# Notebook: substitutions in a nanobody against a PemK/MazF family toxin

The target is the type II toxin-antitoxin system PemK/MazF family toxin from Hymenobacter sp. CCM 8763; the binder is a nanobody. Residues are numbered sequentially along each chain, not by an antibody scheme.

Target sequence: MVVGTLVRSPVPDTTPPKFKFWVIIGFADEGAEMGVVYLNTQPNAFIQRNPVLAALQMPVRHDARNLVDYDCYADCTELKRKSTAAIQQQLADEPAFVRGILEPAELAVLQAALRTSPKISPRDKKRFGIW

Starting binder, the first baseline: QVQLQESGGGLVQAGSSLRLACAATGSISRIYSMGWYRQAPGKQRGMVAIIYSDGSTKYADSVKGRFTISRDNAKNTVYLQMNSLKPEDTATYYCHALLIIPRPRDDDDGSYWGQGTQVTVSS

The predicted pose of the binder on its target:
């Protein structure tokens, strides 16, 4: 698994659990932990009303690559943390969860947005290689 | 198509026990999770208990030690054993399942809800 990998998998941190698209942004703790960005079909009303947070909703468009099934927004206000070992096991069990890899320019857009987020600590930005 | 059917609800006195069941039927692919959620009038639906495919569980703080979720994989059925029931446990209880569908077809995201079963706990 590499930075820029796009996955559609169940996530346990929504209630109820649901499938989410997400992108690997970086690794920390010698690769034991990964930082990811979740995608949504639309930002929620709270985000839409806050110009700083709304500016961090980065389009990920559906196209012939089928990385996503429909147009999405990457929520670059936060990084989510996942165990690399747990994800490696999940993707070994379900290889079809991997959709592909973002182009370098697409990834750079997400990384640049994440660097400006007021909700991500400078320490976490450094840990996951986004400053 | 998948359907979830809850059973086991009813009216009981405080301190009593109930056991809810939720059976999944239809075109059942692998199940990632099943769980119970409850909604009292005027409140939002909240998580009660979840069981994941690896057997791990998660509970709301308000029910820990009193409620137990369990699963019969052969029957695609999840149970909620509810002990020491309190009036504040009164709600409609809904079953939820997330099935593993790696490449969804248009209208099937793998998420299914039951119709709900009423639990009423009187003092």
């Amino acid at each position: 698994m590499v930075v820029g990998t796009l996955v559609r998998s169940p996530v346990p941190d929504t209630t109820p659990p649901k499938f989410k698209f997400w992108v690997i942004i970086g690794f920390a703790d010698e690769g034991a932990e990964m930082g990811v960005v979740y995608l949504n079909t639309q930002p929620n009303a709270f985000i839409q009303r806050n110009p700083v947070l709304a500016a961090l909703q980065m389009p990920v468009r559906h196209d012939a690559r089928n990385l996503v099934d429909y147009d999405c927004y990457a929520d670059c206000t936060e990084l989510k943390r996942k165990s690399t070992a747990a994800i490696q096991q999940q993707l070994a069990d379900e290889p079809a969860f991997v959709r592909g890899i973002l182009e370098p320019a697409e990834l750079a857009v997400l990384q640049a947005a994440l660097r400006t987020s007021p909700k991500i600590s400078p320490r976490d930005k450094k840990r996951f290689g986004i400053w | 198509q998948v359907q979830l059917q809850e059973s086991g609800g009813g009216l009981v006195q405080a301190g009593s026990s109930l056991r809810l069941a939720c059976a999944a039927t239809g075109s059942i692919s692998r199940i990632y999770s099943m769980g119970w959620y409850r909604q009292a009038p005027g409140k939002q639906r909240g998580m009660v208990a979840i069981i994941y495919s690896d057997g791990s569980t998660k509970y709301a703080d308000s029910v820990k030690g009193r409620f137990t979720i369990s699963r019969d994989n052969a029957k695609n059925t999840v149970y909620l054993q509810m002990n020491s029931l309190k009036p504040e446990d009164t709600a409609t209880y809904y079953c939820h399942a997330l099935l593993i569908i790696p490449r969804p077809r248009d209208d099937d995201d793998g998420s299914y809800w039951g119709q709900g079963t009423q639990v009423t706990v009187s003092s």

Every structure and outcome below was computed by a structure prediction model, and none has been tested at the bench.

## Trial 1: Ser33Asp + Leu98Met + Asp109Pro

This triple substitution scored far below the baseline, which was kept. The model did not settle on a trustworthy placement for the variant, so its new contacts cannot be read.

In the baseline, Leu98 in CDR3 lay against target Pro17, Lys18 and Phe19. Ser33 in CDR1 only grazed target Pro17, while Asp109 in CDR3 lightly touched target Arg8 and Phe19. One plausible cost was the loss of Asp109's negative charge near the positive Arg8. The three changes came together, however, so none can be singled out.

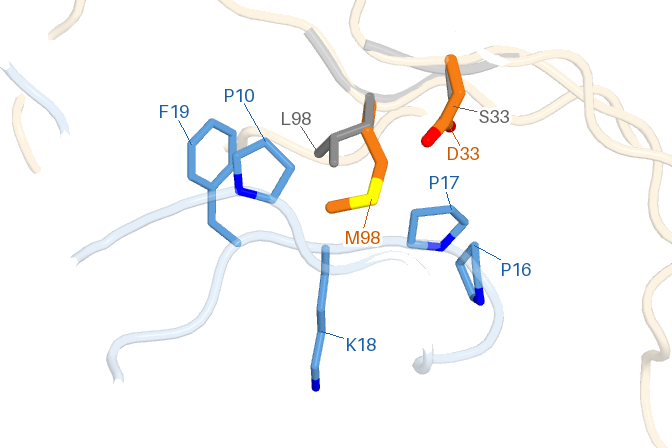
Close-up of Ser33Asp and Leu98Met laid onto the earlier design's pose, with the old side chains gray, the new ones orange and target residues Pro10, Pro16, Pro17, Lys18 and Phe19 blue. Throughout, dashed lines are the polar contacts of just the one model drawn; the description keeps to bonds found in a majority of the models.

## Trial 2: Ile50Phe + Leu98Trp

With these two substitutions the modelled interface deteriorated greatly, and the baseline stayed in place. Again the predicted placement was too uncertain to interpret.

Ile50 in CDR2 had packed on target Pro17, the same proline that Leu98 met from CDR3. Both replacements are larger and aromatic. Added bulk at two points around one proline may have been hard to accommodate, but the pair does not show whether position 50, position 98 or both caused the trouble.

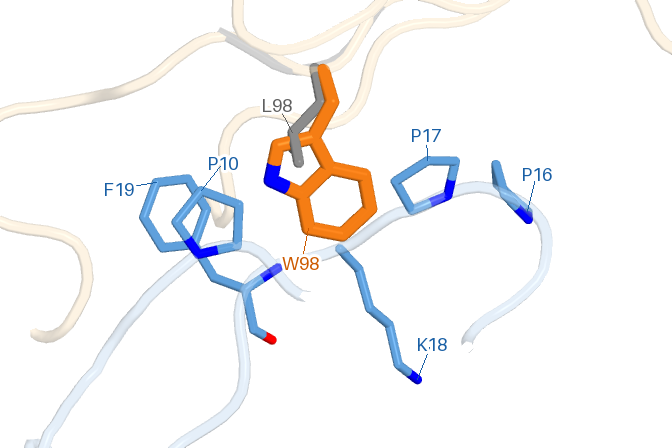
Close-up of Leu98Trp laid onto the earlier design's pose, with target residues Pro10, Pro16, Pro17, Lys18 and Phe19.

## Trial 3: Ser33Arg + Ile101Leu + Asp109Tyr

The variant scored far below the baseline, so nothing was carried forward. No dependable placement emerged for it.

In the baseline, the backbone of Ile101 in CDR3 hydrogen-bonded to target Arg8. Leucine has a backbone too, so side-chain chemistry alone does not explain a loss there. Asp109Tyr removed a negative charge from the neighborhood of Arg8, a possible penalty, while Ser33Arg put a large positive group where a small serine had grazed target Pro17. Their separate effects remain unknown.

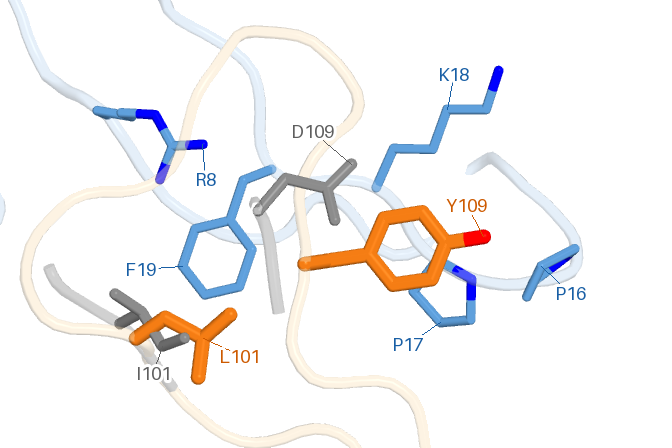
Close-up of Ile101Leu and Asp109Tyr, with target residues Arg8, Pro16, Pro17, Lys18 and Phe19.

## Trial 4: Leu99Gly + Ile101Ser

Far below the baseline was where this pair scored, and the baseline did not change. Here the model did give a readable pose, but a shifted one.

Residue 99 in CDR3 lightly touched target Phe19 both before and after. Ser101 lost the backbone hydrogen bond that Ile101 had made to target Arg8. Elsewhere, binder Tyr32 moved from target Pro17 to Phe19 and gained a hydrogen bond to Glu94, while Ile100 lost its packing on Phe97 and Pro102 its packing on Ala96. Both substitutions removed hydrophobic bulk from CDR3, which may have weakened the loop's hold on its original position. The new hydrogen bond did not make up for the losses.

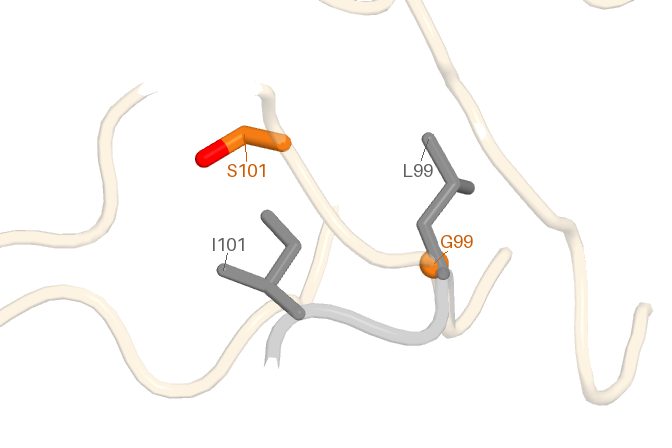
Close-up of Leu99Gly and Ile101Ser, with the old binder laid onto the new pose and no target residue close enough to be drawn.

## Trial 5: Ile100Lys + Ile101Tyr

The modelled interface deteriorated greatly with this pair, leaving the baseline as it was. The variant's placement could not be trusted.

Ile100 in CDR3 had packed on target Glu94 and Phe97, next to Ile101 with its backbone hydrogen bond to Arg8. Lysine could in principle attract the negative Glu94, but it also put a charge where an oily side chain had met the aromatic Phe97. That exchange may have been unfavorable. Ile101Tyr changed at the same time, so the cause stays open.

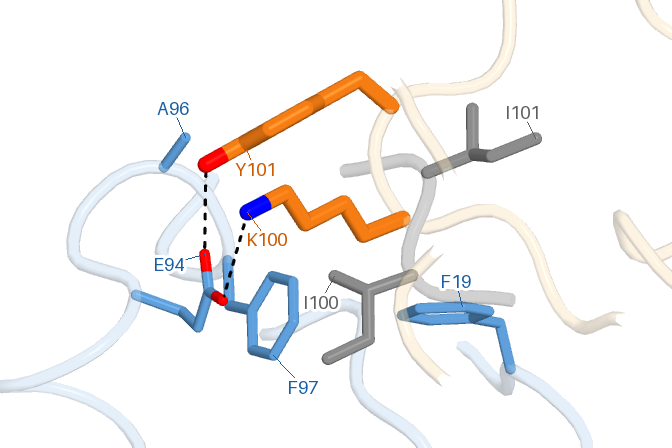
Close-up of Ile100Lys and Ile101Tyr, with target residues Phe19, Glu94, Ala96 and Phe97.

## Trial 6: Ile50His + Ser53Asn

This pair scored above the baseline and became the new baseline.

Both substitutions sit in CDR2. His50 packed on target Pro17, just as Ile50 had, and residue 53 made no lasting target contact in either form. The visible changes lay elsewhere. Framework Tyr37 gained packing on target Thr15, the side chain of Lys58 hydrogen-bonded to the backbone of Pro12, and the backbone of Pro104 took up a hydrogen bond to Arg8. In exchange, Arg30 no longer packed on Glu94, Ile101 lost its hydrogen bond to Arg8, and Pro102 left Ala96. The improvement may reflect this rearrangement, but the contacts do not show which substitution brought it about.

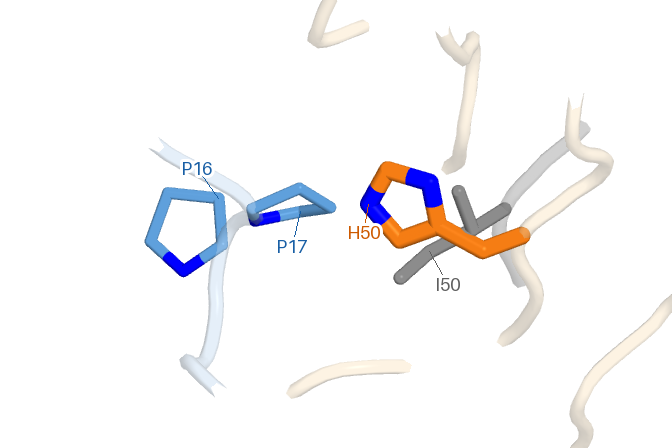
Close-up of Ile50His, with target residues Pro16 and Pro17.

## Trial 7: Tyr52Phe

The modelled interface improved, and Phe52 was carried forward into the baseline.

Tyr52 in CDR2 had packed on target Pro12 and Pro17, and Phe52 kept both contacts. The only listed loss was framework Met47's packing on Thr15. Phenylalanine keeps the aromatic ring but drops the polar hydroxyl, which had no hydrogen bond to the target in the model. A less polar ring may simply suit this pair of prolines better. Because this substitution was made alone, the gain belongs to it.

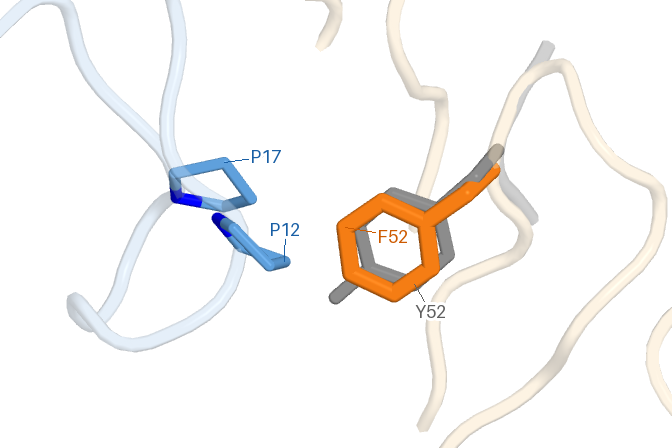
Close-up of Tyr52Phe, with target residues Pro12 and Pro17.

## Trial 8: Tyr32Arg + Ile100Leu

The result scored far below the baseline, which was retained. Confidence in the variant's placement was lost.

By this stage Tyr32 in CDR1 packed on target Pro10, Val11 and Pro17, while Ile100 still lay on Glu94 and Phe97. Arginine replaced an aromatic ring with a flexible, charged chain at a largely hydrophobic patch, a likely source of harm. Ile100Leu was a milder change between two hydrophobic residues, yet this trial alone cannot clear it.

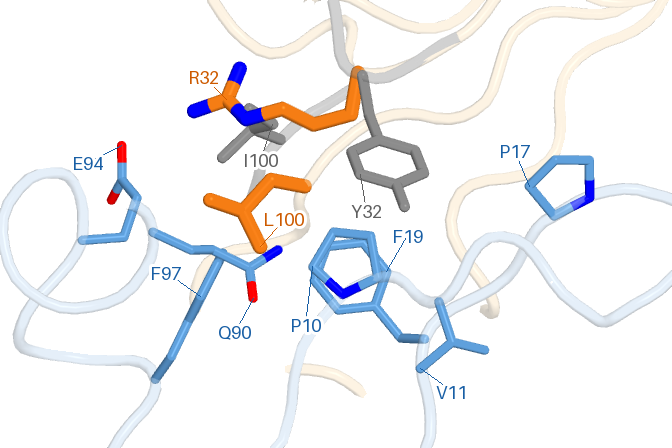
Close-up of Tyr32Arg and Ile100Leu laid onto the earlier design's pose, with target residues Pro10, Val11, Pro17, Phe19, Gln90, Glu94 and Phe97.

## Trial 9: His50Ile + Leu99Ile

The score was level with the baseline, and neither substitution was adopted.

Ile50 packed on target Pro17 as His50 had, and Ile99 made the same light contact with Phe19 as Leu99. Either side chain at position 50 evidently could cover the proline in the model. Position 99 exchanged one hydrophobic residue for another of equal size, so little change there would be unsurprising, although small opposing effects could be hidden in the pair.

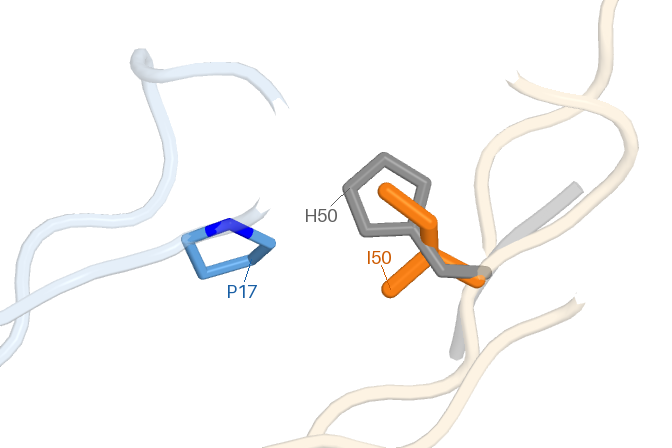
Close-up of His50Ile, with target residue Pro17.

## Trial 10: Leu98Tyr + Asp109Leu

Together these substitutions caused a large deterioration in the modelled interface; the baseline stood. No reliable pose was available for comparison.

In the baseline, Leu98 now reached target Pro10 as well as Pro17, Lys18 and Phe19, and Asp109 brushed Phe19. Tyrosine brought a larger, more polar side chain to the leucine's crowded setting, which may have fitted poorly. Asp109Leu also removed a negative charge from a surface containing Lys18, so the blame cannot be divided.

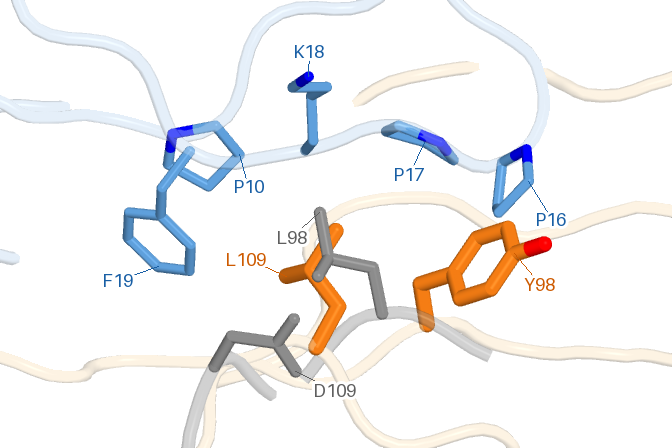
Close-up of Leu98Tyr and Asp109Leu, with target residues Pro10, Pro16, Pro17, Lys18 and Phe19.

## Trial 11: Tyr32Phe + Asn53Tyr

No meaningful difference from the baseline appeared, and the baseline was left unchanged.

Phe32 kept Tyr32's packing on target Pro10, Val11 and Pro17 and added Pro12. Residue 53 still had no lasting target contact, even as tyrosine. The shared aromatic ring probably explains why position 32 kept its contacts. The extra contact with Pro12 brought no clear predicted benefit.

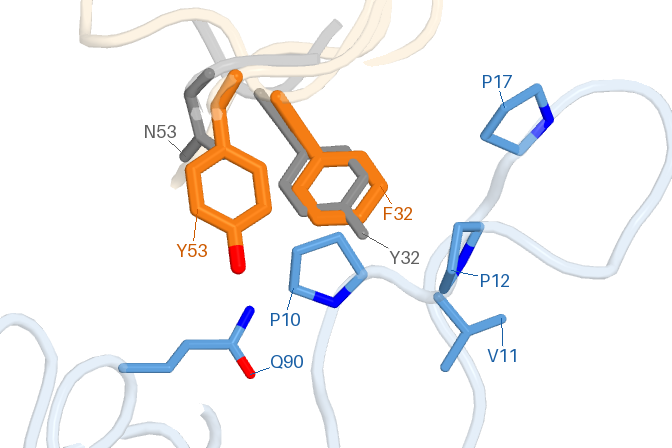
Close-up of Tyr32Phe and Asn53Tyr, with target residues Pro10, Val11, Pro12, Pro17 and Gln90.

## Trial 12: Leu99Ile + Asp108Asn + Ser111Asn

This CDR3 triple scored above the baseline, and all three substitutions were carried forward.

Ile99 kept the light touch on target Phe19. Asn108 came close to Lys18, and Asn111 lightly met Pro16, Pro17 and Lys18; neither position had held a lasting contact before. The larger change was at unmutated Asp107, which gained a salt bridge with Arg8, a backbone-to-backbone hydrogen bond with Phe19 and packing on Phe19. Opposite charges make the Arg8 pairing a reasonable contributor to the gain. Which of the three substitutions helped Asp107 into place is not known.

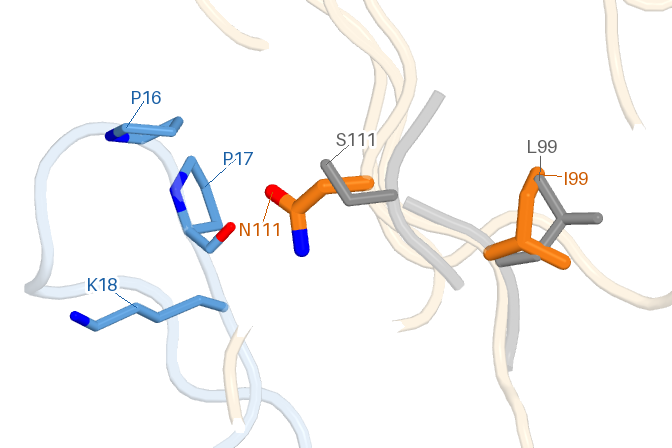
Close-up of Leu99Ile and Ser111Asn, with target residues Pro16, Pro17 and Lys18.

## Trial 13: Tyr32Arg

Made alone, this substitution scored far below the baseline, which was kept.

Tyr32 had packed on target Pro10 and Val11. Arg32 instead lay on Phe19 and Glu94 and formed a salt bridge with Glu94. Ile100 gained packing on Phe19, and Pro104 on Asp69 and Tyr70, but Pro104 lost its backbone hydrogen bond to Arg8, and Arg103 moved away from Arg99. The new charge pairing apparently did not repay the loss of the aromatic contact with Pro10 and Val11 and the changes around it.

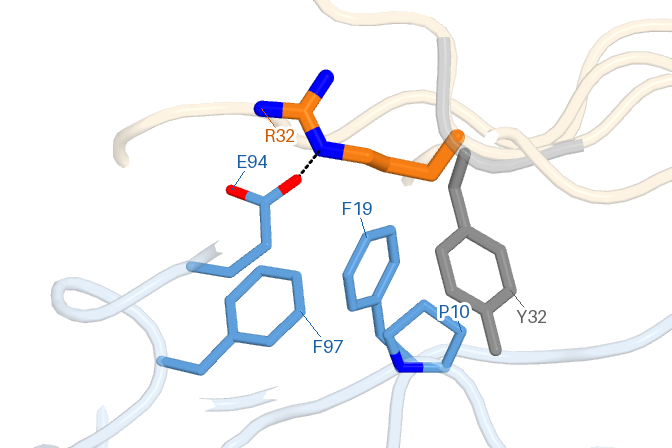
Close-up of Tyr32Arg, with the old binder laid onto the new pose and target residues Pro10, Phe19, Glu94 and Phe97.

## Trial 14: Asp106Glu

The variant scored below the baseline, plainly though not drastically, and Asp106 was retained.

Asp106 in CDR3 had lightly touched target Arg8, Phe19 and Tyr70; Glu106 kept only the touch on Tyr70. Neighboring Asp107 lost its salt bridge with Lys20. Charge was unchanged, so the longer side chain is the likely source of the disturbance.

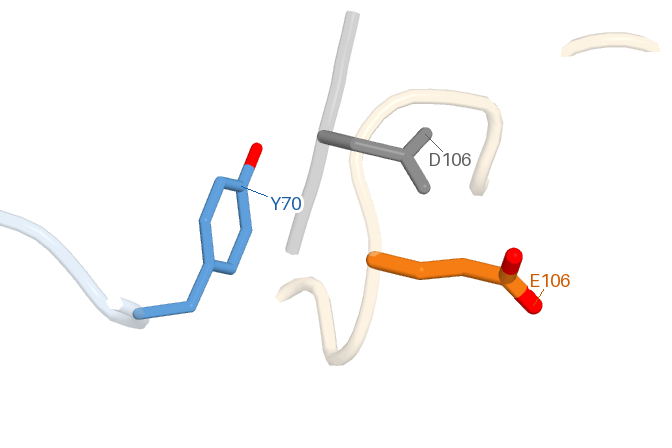
Close-up of Asp106Glu, with the old binder laid onto the new pose and target residue Tyr70.

## Trial 15: Pro104Ala

The modelled interface deteriorated greatly, and the baseline kept Pro104.

Pro104 in CDR3 had packed on target Arg8 and Phe19, with a backbone hydrogen bond to Arg8. Ala104 lost that packing, and its backbone hydrogen bond went to Asp69 instead. Asp107 gained hydrogen bonds to Thr41 and Tyr70, but Tyr32 left Val11, Phe52 left Pro12, and Lys58 lost its bond to the backbone of Pro12. Alanine's smaller surface may have held the loop less well.

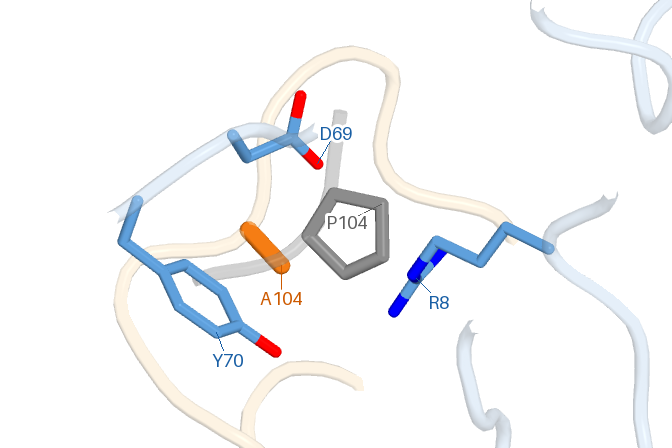
Close-up of Pro104Ala, with the old binder laid onto the new pose and target residues Arg8, Asp69 and Tyr70.

## The overall best design

The best design was the baseline set in trial 12. It carried Ile50His, Tyr52Phe, Ser53Asn, Leu99Ile, Asp108Asn and Ser111Asn, and scored far above the starting binder, with a confidently predicted interface.

Final binder: QVQLQESGGGLVQAGSSLRLACAATGSISRIYSMGWYRQAPGKQRGMVAHIFNDGSTKYADSVKGRFTISRDNAKNTVYLQMNSLKPEDTATYYCHALIIIPRPRDDNDGNYWGQGTQVTVSS

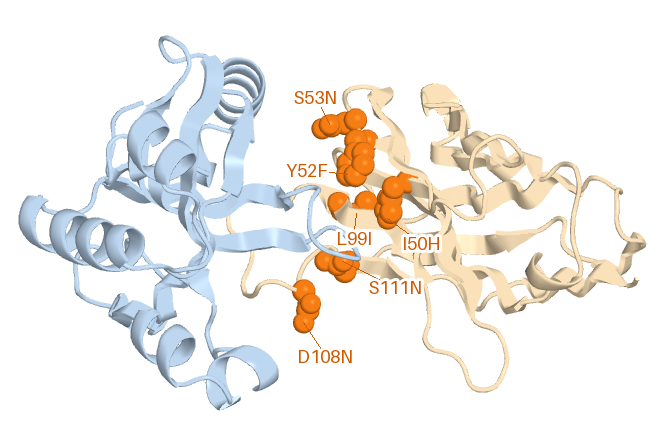
The whole final complex, with the target pale blue, the binder pale orange and the side chains that differ from the start shown as orange spheres.

## What this target wants from a binder

The predictions favor hydrophobic and aromatic side chains against the target's proline-rich stretch. Position 32 wants an aromatic ring: tyrosine served well, phenylalanine held level alongside another change, and arginine alone failed badly despite its salt bridge. Position 52 favors phenylalanine over tyrosine. At position 50, histidine and isoleucine both covered Pro17, with no clear preference.

In CDR3, Leu98 is best kept, since methionine, tryptophan and tyrosine all appeared in failed variants, though never alone. The same caution applies to Ile100 and Ile101. Pro104 has firmer support, because alanine alone was costly.

Near Arg8 and Lys20, the predictions favor negative charge. Asp107 pairs with both in the final model, though it was never varied. Asp106 is preferred to the longer glutamate, and every variant that replaced Asp109 failed, always in company. What to avoid, then, is charge in place of the ring at position 32, trimming Pro104, and casual changes to the CDR3 residues that hold the loop against the target.